Engineer: The target is hydroxymyristoyl-ACP dehydratase from Phycisphaerae: MKFNLIDKVDLLTDDKIVASKFVSLAEEYLGDHFPSFPVLPGVMMLEAATQAAGWILHRRTGFSKSMAVLKESKNIRYGNFVAPGNFLRIEAELIKATETGGNFKVTGSVVNSAGKPSDNPAITGRIEISLFNLADKQPELGELDARLQEHNRLRWKVLEQSMGKGAAVGV

The starting minibinder is: DDENFSPEELEKIKEIAENVKEYVEDNLMKNVKPEHIYLGGDVSEELRKKFVEEYSSLVLENIYELVKEVLQ

Predicted structure:
């Protein structure tokens, strides 16, 4: 299974991201999840929202942390299916930042092949993300943290290129 | 991917991933609660609990694969 779910980013500011995951019939999870009704599983929507919001935190901390993991969720509501051939478009807004993470409002919509968003969101809610290094618990893992931080920086460079020149954000 | 590691390297990667899994389970996943997940309609508590378990498994598997990727 692929770790990075976000396929493109349209906008990133200090406190907001607009990002998307494309849903393809070629993806492994569709073979395991109701073969006669192939849709993006709800757990994948929650993780996509978490990863999108995590990019806000990685940028704000200069990629100095290795891990951004969902710590708490509130009022997570699923209201639509994301079928293959569509995008899940996540809008995440940072509500409160801390040194160890942040709290976000998240909204995911279905965007069809023509770029038209659905009226009803696929997912909404509040999430809290913990941003940390593995060495915080196991000091011997500092080299692994450094490799993970570099992986995140390199992955972000790819996503940043998808935004185009005029869409670059942050100073 | 697994074929690019010695048995010793794979065992070390597995140990690292299990330690990360334990940290995430002990400190993070217990705060992702079924009663805060609305799946549409009248969905049983059992199905909401299964959702949270499935999400936790997804996260931990992703972490394991990421650790393998960066240690190549």
């Amino acid at each position: 299974m692929k770790f990075n779910l976000i396929d493109k980013v349209d906008l990133l500011t200090d406190d907001k991201i607009v990002a998307s995951k494309f849903v393809s019939l070629a993806e492994e999870y569709l073979g395991d999840h109701f073969p006669s009704f192939p849709v993006l599983p709800g757990v994948m929507m929650l993780e996509a929202a978490t990863q999108a919001a995590g990019w806000i935190l990685h940028r704000r901390t200069g990629f100095s942390k290795s891990m951004a993991v969902l710590k708490e969720s509130k009022n997570i509501r699923y209201g639509n299916f994301v079928a293959p051939g569509n995008f899940l478009r996540i809008e995440a807004e940072l509500i409160k930042a801390t040194e160890t993470g942040g709290n976000f409002k998240v909204t995911g919509s279905v965007v069809n092949s023509a770029g038209k968003p659905s009226d009803n969101p696929a997912i909404t809610g509040r999430i809290e993300i913990s941003l940390f290094n593995l060495a915080d618990k196991q000091p011997e893992l500092g080299e692994l943290d450094a490799r993970l931080q570099e992986h995140n920086r390199l992955r972000w460079k790819v996503l940043e290129q998808s935004m185009g020149k005029g869409a670059a954000v942050g100073v | 991917d697994d074929e690019n590691f010695s048995p010793e390297e794979l065992e070390k990667i597995k140990e690292i991933a299990e330690n990360v899994k334990e940290y995430v389970e002990d400190n993070l996943m217990k705060n992702v609660k079924p009663e805060h997940i609305y799946l549409g309609g009248d969905v049983s508590e059992e199905l909401r609990k299964k959702f949270v378990e499935e999400y936790s498994s997804l996260v931990l598997e992703n972490i394991y694969e990421l650790v393998k990727e960066v240690l190549q």

Where do they meet?

Analyst: The binder's first helix lies against target Val69, Phe132 and Leu134, and its loop follows target residues 73 to 78. Its second helix runs from target Val43 and Glu47 past Phe3 to Leu144 and Arg147. All structures and outcomes here are computed predictions, plausible but not confirmed by measurement.

Engineer: Binder Asn31 touches target Glu72, while binder Tyr55 contacts target Val43, Leu46 and Leu70 and hydrogen-bonds to Glu47. What does N31D+Y55M do?

Analyst: Computed binding goes down. Met55 keeps the packing without the hydrogen bond, and Asp31 only grazes target Lys71. Either loss could matter.

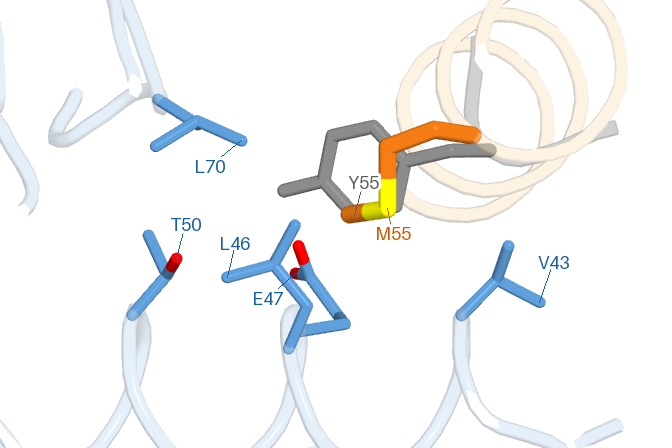
Y55M beside target Val43, Leu46, Glu47 and Leu70, with the old side chain gray, the new orange and target residues blue. Each close-up shows one of several predicted models, with close polar atoms joined by dashes; the text goes by what most predictions agree on, which may be fewer bonds.

Engineer: And Y55N+N62D? Binder Asn62 rests against target Met1 and Phe3.

Analyst: Predicted binding is greatly reduced, and the binder has no reliable placement. Asparagine probably cannot fill the ring's space, and aspartate brings charge to a greasy patch.

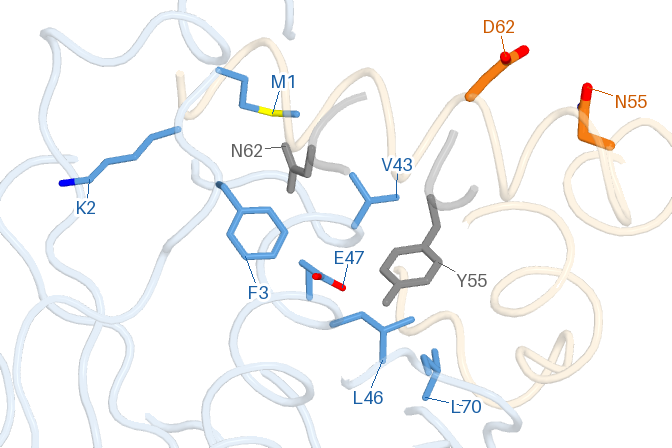
Y55N+N62D overlaid on the earlier pose, near target Met1, Phe3 and Glu47.

Engineer: What about M29R+F51L+V70W? Binder Met29 brushes target Val69 and Leu70, Phe51 meets target Gly42, Val43 and Tyr78, and Val70 meets target Arg147, Leu148 and His151.

Analyst: It is computed to be strongly unfavorable. Arg29 finds no steady partner, Leu51 trades target Gly42 and Val43 for Leu46, and Trp70 reaches target Leu144 but loses Leu148, His151 and a backbone hydrogen bond to Arg147. Both hydrophobic replacements may be poorly sized.

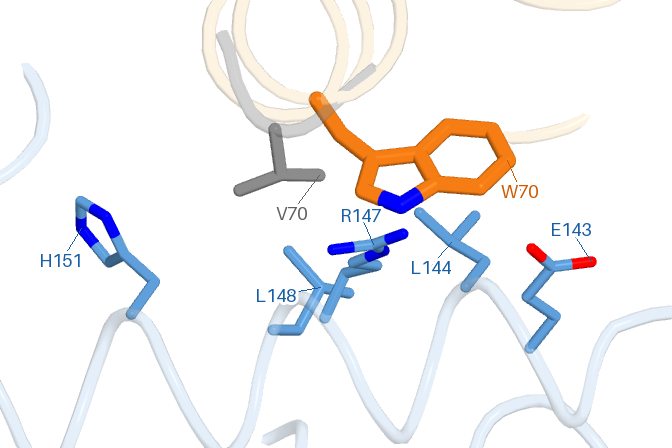
V70W among target Leu144, Arg147, Leu148 and His151.

Engineer: Binder Asn19 grazes target Gln138, Leu28 covers target Val69, Ser130 and Phe132, and Ile37 touches target Ile76. How does N19Q+L28D+I37L fare?

Analyst: Predicted binding is essentially unchanged. Gln19 hydrogen-bonds to target Gln138 and Glu140, Asp28 bonds to target Ser130 but leaves Val69, and Leu37 keeps its partner. Polar gains may offset lost packing.

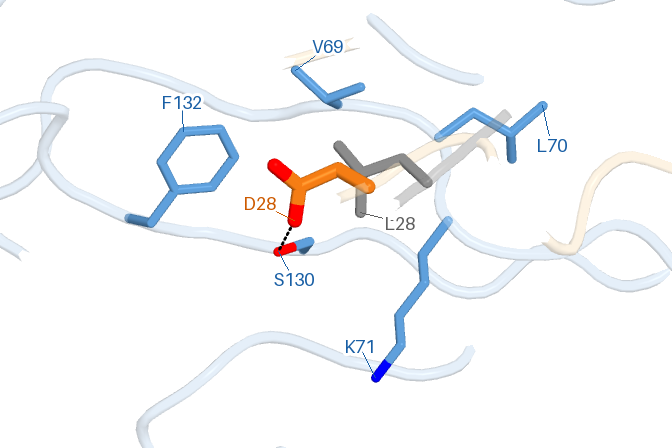
L28D near target Val69, Ser130 and Phe132.

Engineer: Y55G+V70W changes the tyrosine at target Glu47 and the valine at target Arg147. What happens?

Analyst: Computed binding falls sharply, leaving no dependable pose. Glycine presumably leaves a cavity and loosens the helix, though the tryptophan may contribute.

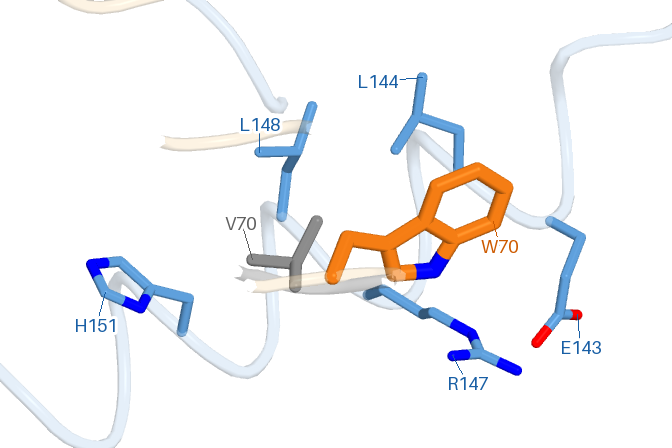
V70W overlaid on the earlier pose, beside target Arg147 and His151.

Engineer: Neither binder Asn27 nor Gly41 has a steady target contact. What about N27F+G41D?

Analyst: Predicted binding is improved, making this the best design so far. Phe27 settles against target Val69 and Ser130, while Asp41 remains unengaged. The ring's coverage of the target strands is the likelier cause, though neither replacement is isolated.

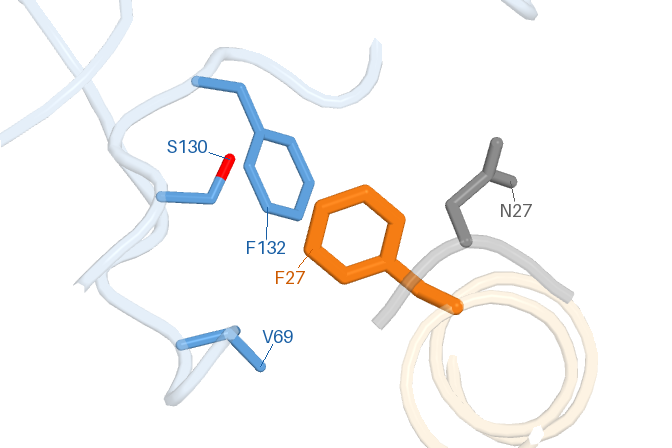
N27F beside target Val69, Ser130 and Phe132.

Engineer: From there, Y38F+L71F? Binder Tyr38 touches target Arg77 and pairs backbones with Ile76; binder Leu71 touches target Leu144.

Analyst: Computed binding drops. Both phenylalanines keep those contacts, and Phe71 adds target Arg147, so local contacts don't explain it. Elsewhere, binder Leu28 loses target Val69.

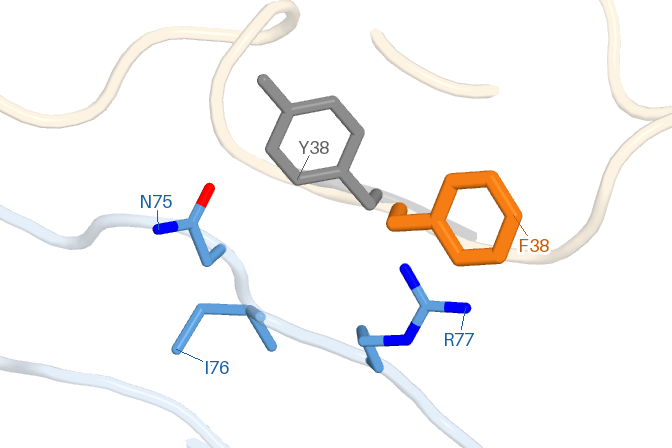
Y38F alongside target Asn75, Ile76 and Arg77.

Engineer: And V32S+N62M? Binder Val32 contacts target Leu70, and Asn62 now hydrogen-bonds to the backbone of target Phe3.

Analyst: Predicted binding holds about level. Met62 reaches target Met1, Phe3, Leu5 and Glu47, while Ser32 disengages, so the effects may cancel.

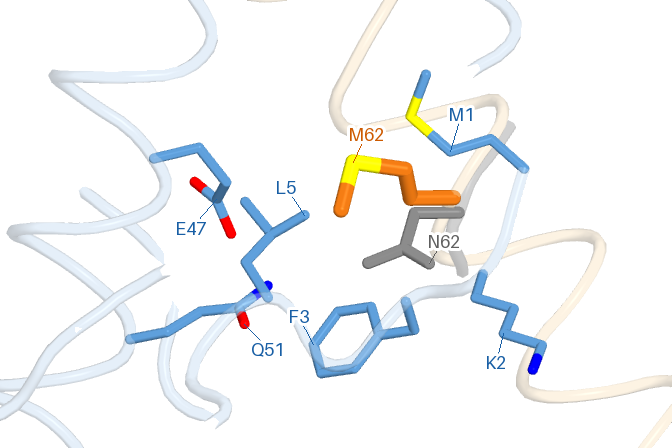
N62M among target Met1, Phe3, Leu5 and Glu47.

Engineer: Y38K+L58F+L60A changes that loop tyrosine, binder Leu58 on target Val43, Met44 and Glu47, and binder Leu60, which has no steady partner. The result?

Analyst: Computed binding goes up, and this variant becomes the best design so far. Lys38 keeps the backbone pairing and adds packing against target Ile76. Phe58 exchanges target Val43 for Leu5, and Ala60 stays off the interface. Better packing or alanine's preference for helices could be responsible.

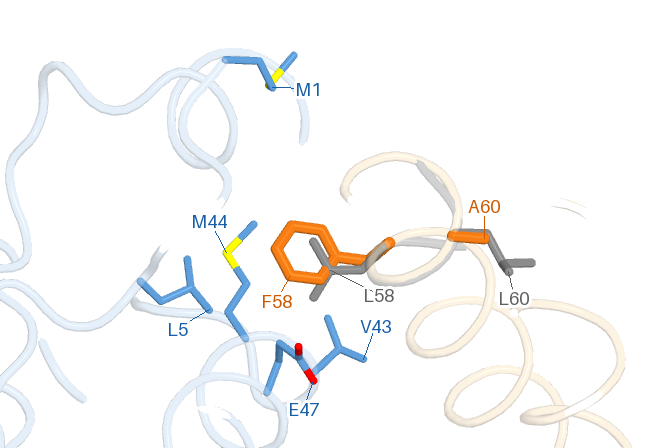
L58F+L60A with target Leu5, Val43, Met44 and Glu47.

Engineer: Building on that, F27G+K38R+E65R? Binder Phe27 covers target Val69, Lys71 and Ser130, Lys38 lies along target Ile76 and Arg77, and Glu65 skims target Met1.

Analyst: Predicted binding is reduced. Gly27 gives up nearly all the ring's contacts, and Arg38 puts positive charge near target Arg77. These costs probably outweigh Arg65's hydrogen bond to target Met1 and salt bridge to target Glu28.

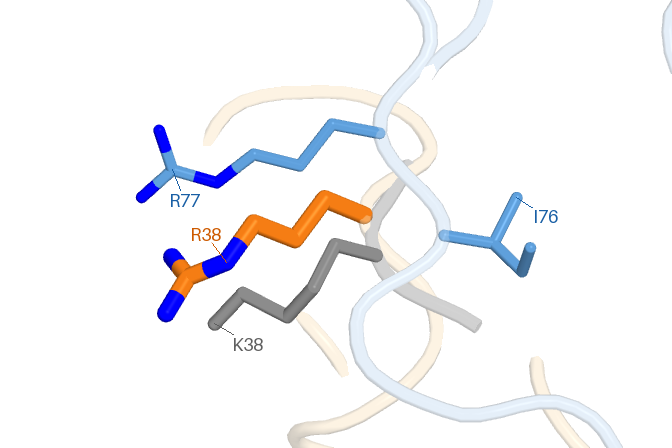
K38R beside target Ile76 and Arg77.

Engineer: What of P7D+N19R? Binder Pro7 has no steady contact, and Asn19 now hydrogen-bonds to target Gln138.

Analyst: Computed binding hardly moves. Asp7 stays unengaged, while Arg19 keeps the bond and adds a salt bridge to target Glu140, perhaps worth little in competition with water.

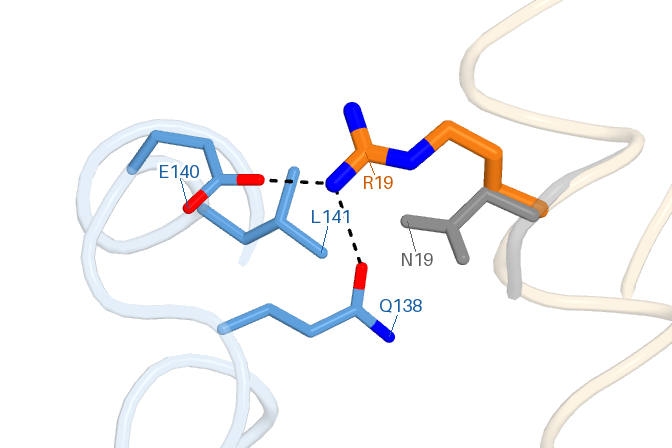
N19R near target Gln138 and Glu140.

Engineer: N19R+K38Y+F58L combines that arginine with two reversions, where binder Lys38 meets target Ile76 and Arg77, and Phe58 meets target Leu5, Met44 and Glu47. What follows?

Analyst: Predicted binding is about the same. The salt bridge forms again, Tyr38 keeps the backbone pairing, and Leu58 contacts target Met1, Val43 and Met44. This hints that L60A contributes to the earlier gain, although it is never tested alone.

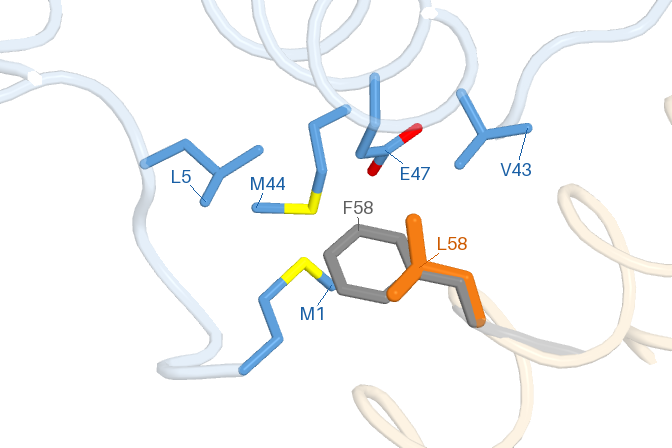
F58L among target Met1, Leu5, Val43 and Met44.

Engineer: And N31W+Y55H? Binder Asn31 now touches target Lys71, and Tyr55 still sits among target Val43, Leu46, Glu47 and Leu70.

Analyst: The pair is computed to be very unfavorable. His55 keeps the hydrogen bond but loses target Leu46. Trp31 contacts target Glu72, and binder Phe27 and Leu28 slip off target Val69. The bond alone may be insufficient, or the tryptophan may disturb the first helix.

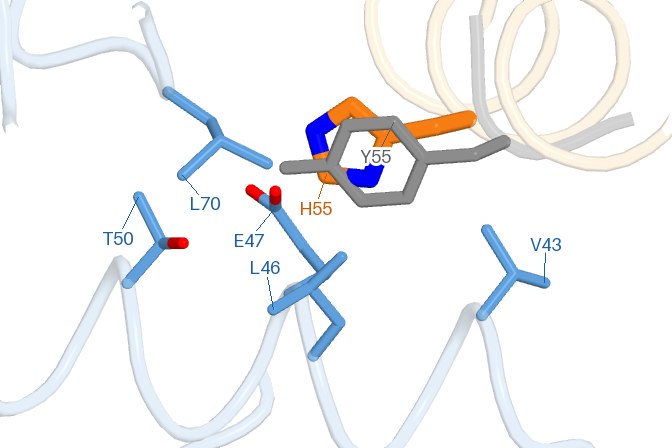
Y55H among target Val43, Leu46, Glu47 and Leu70.

Engineer: How about L28A+I37V+V70P? Binder Leu28 contacts target Val69 and Leu70, Ile37 target Ile76, and Val70 the target helix around Arg147.

Analyst: Computed binding goes far down, and the placement becomes uncertain. Two shortened side chains probably sacrifice packing, while proline may distort the helix end.

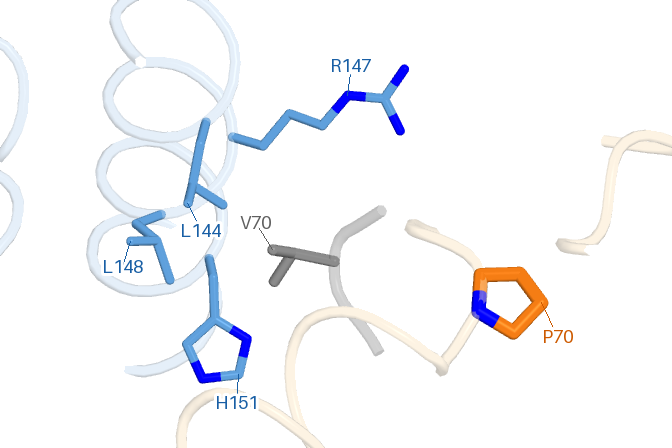
V70P overlaid on the earlier pose, near target Arg147, Leu148 and His151.

Engineer: Binder Lys38 pairs backbones with target Ile76, and Asn62 touches target Phe3. What does K38L+N62W do?

Analyst: Predicted binding is much reduced. Leu38 loses that pairing and moves to target Gly42 and Tyr78, suggesting a displaced loop. Trp62 adds target Met1 but may crowd binder Phe58, which loses target Leu5.

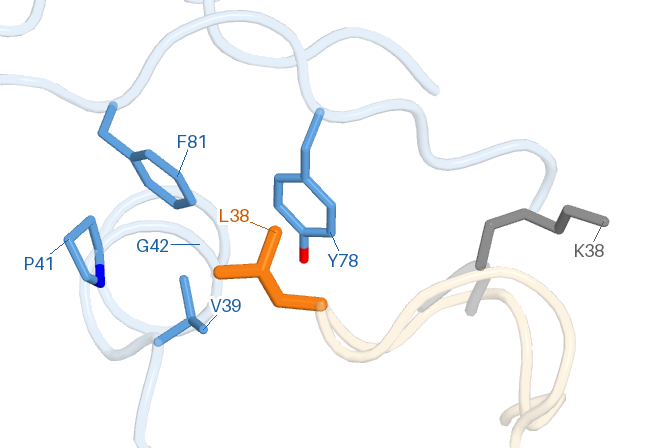
K38L near target Gly42 and Tyr78, with the old binder overlaid on the new pose.

Engineer: And N31Q+E69L+L71R? Binder Asn31 touches target Lys71, Glu69 has no steady partner, and Leu71 touches target Leu144.

Analyst: Computed binding declines steeply. Gln31 shifts to target Glu72, Leu69 gains target Phe3, and Arg71 stays on target Leu144, where charge may be unwelcome. Binder His36 also loses its backbone bond to target Ile76. No single cause is clear.

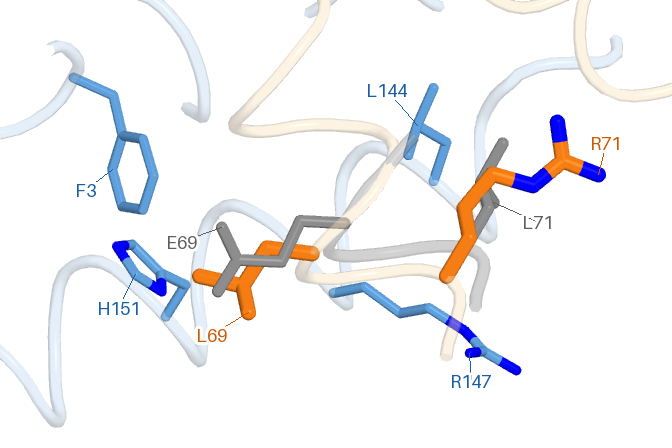
E69L+L71R with target Phe3, Leu144, Arg147 and His151.

Engineer: Which design is best overall?

Analyst: The one carrying N27F+Y38K+G41D+L58F+L60A, with predicted binding greatly improved over the start: DDENFSPEELEKIKEIAENVKEYVEDFLMKNVKPEHIKLGDDVSEELRKKFVEEYSSFVAENIYELVKEVLQ

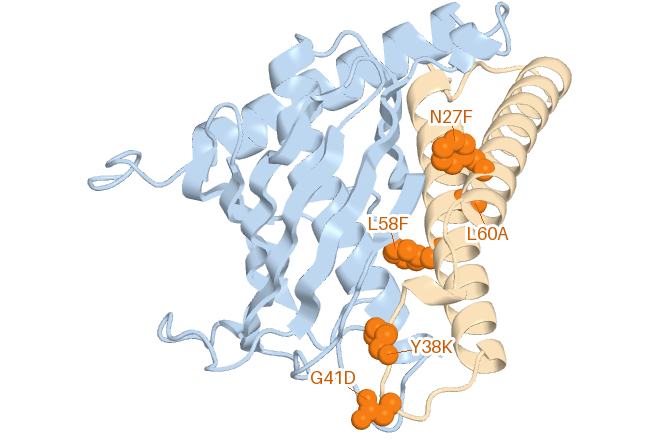
The final complex, with the target pale blue, the binder pale orange and replaced side chains as orange spheres.

Engineer: What does this target want from a binder?

Analyst: The predictions favor two hydrophobic helix faces joined by a loop that pairs backbones with target Ile76. In the first helix, they favor binder Phe27 and Leu28 over target Val69. In the loop, position 38 accepts lysine or tyrosine.

In the second helix, they favor Tyr55, which combines broad packing with a hydrogen bond to target Glu47; every variant replacing it lowers computed binding, though always alongside another replacement. Around it sit binder Phe51 and either phenylalanine or leucine at 58, with alanine at 60 off the interface. Aliphatic binder Leu66, Val70 and Leu71 cover the target helix from Leu144 to His151.

The predictions argue against shrinking the rings at 27, 51 and 55, tryptophan at 31, 62 or 70, proline at 70, and arginine at 71, though these warnings all come from combined replacements. Preserving packing and backbone pairing appears more valuable than adding peripheral salt bridges.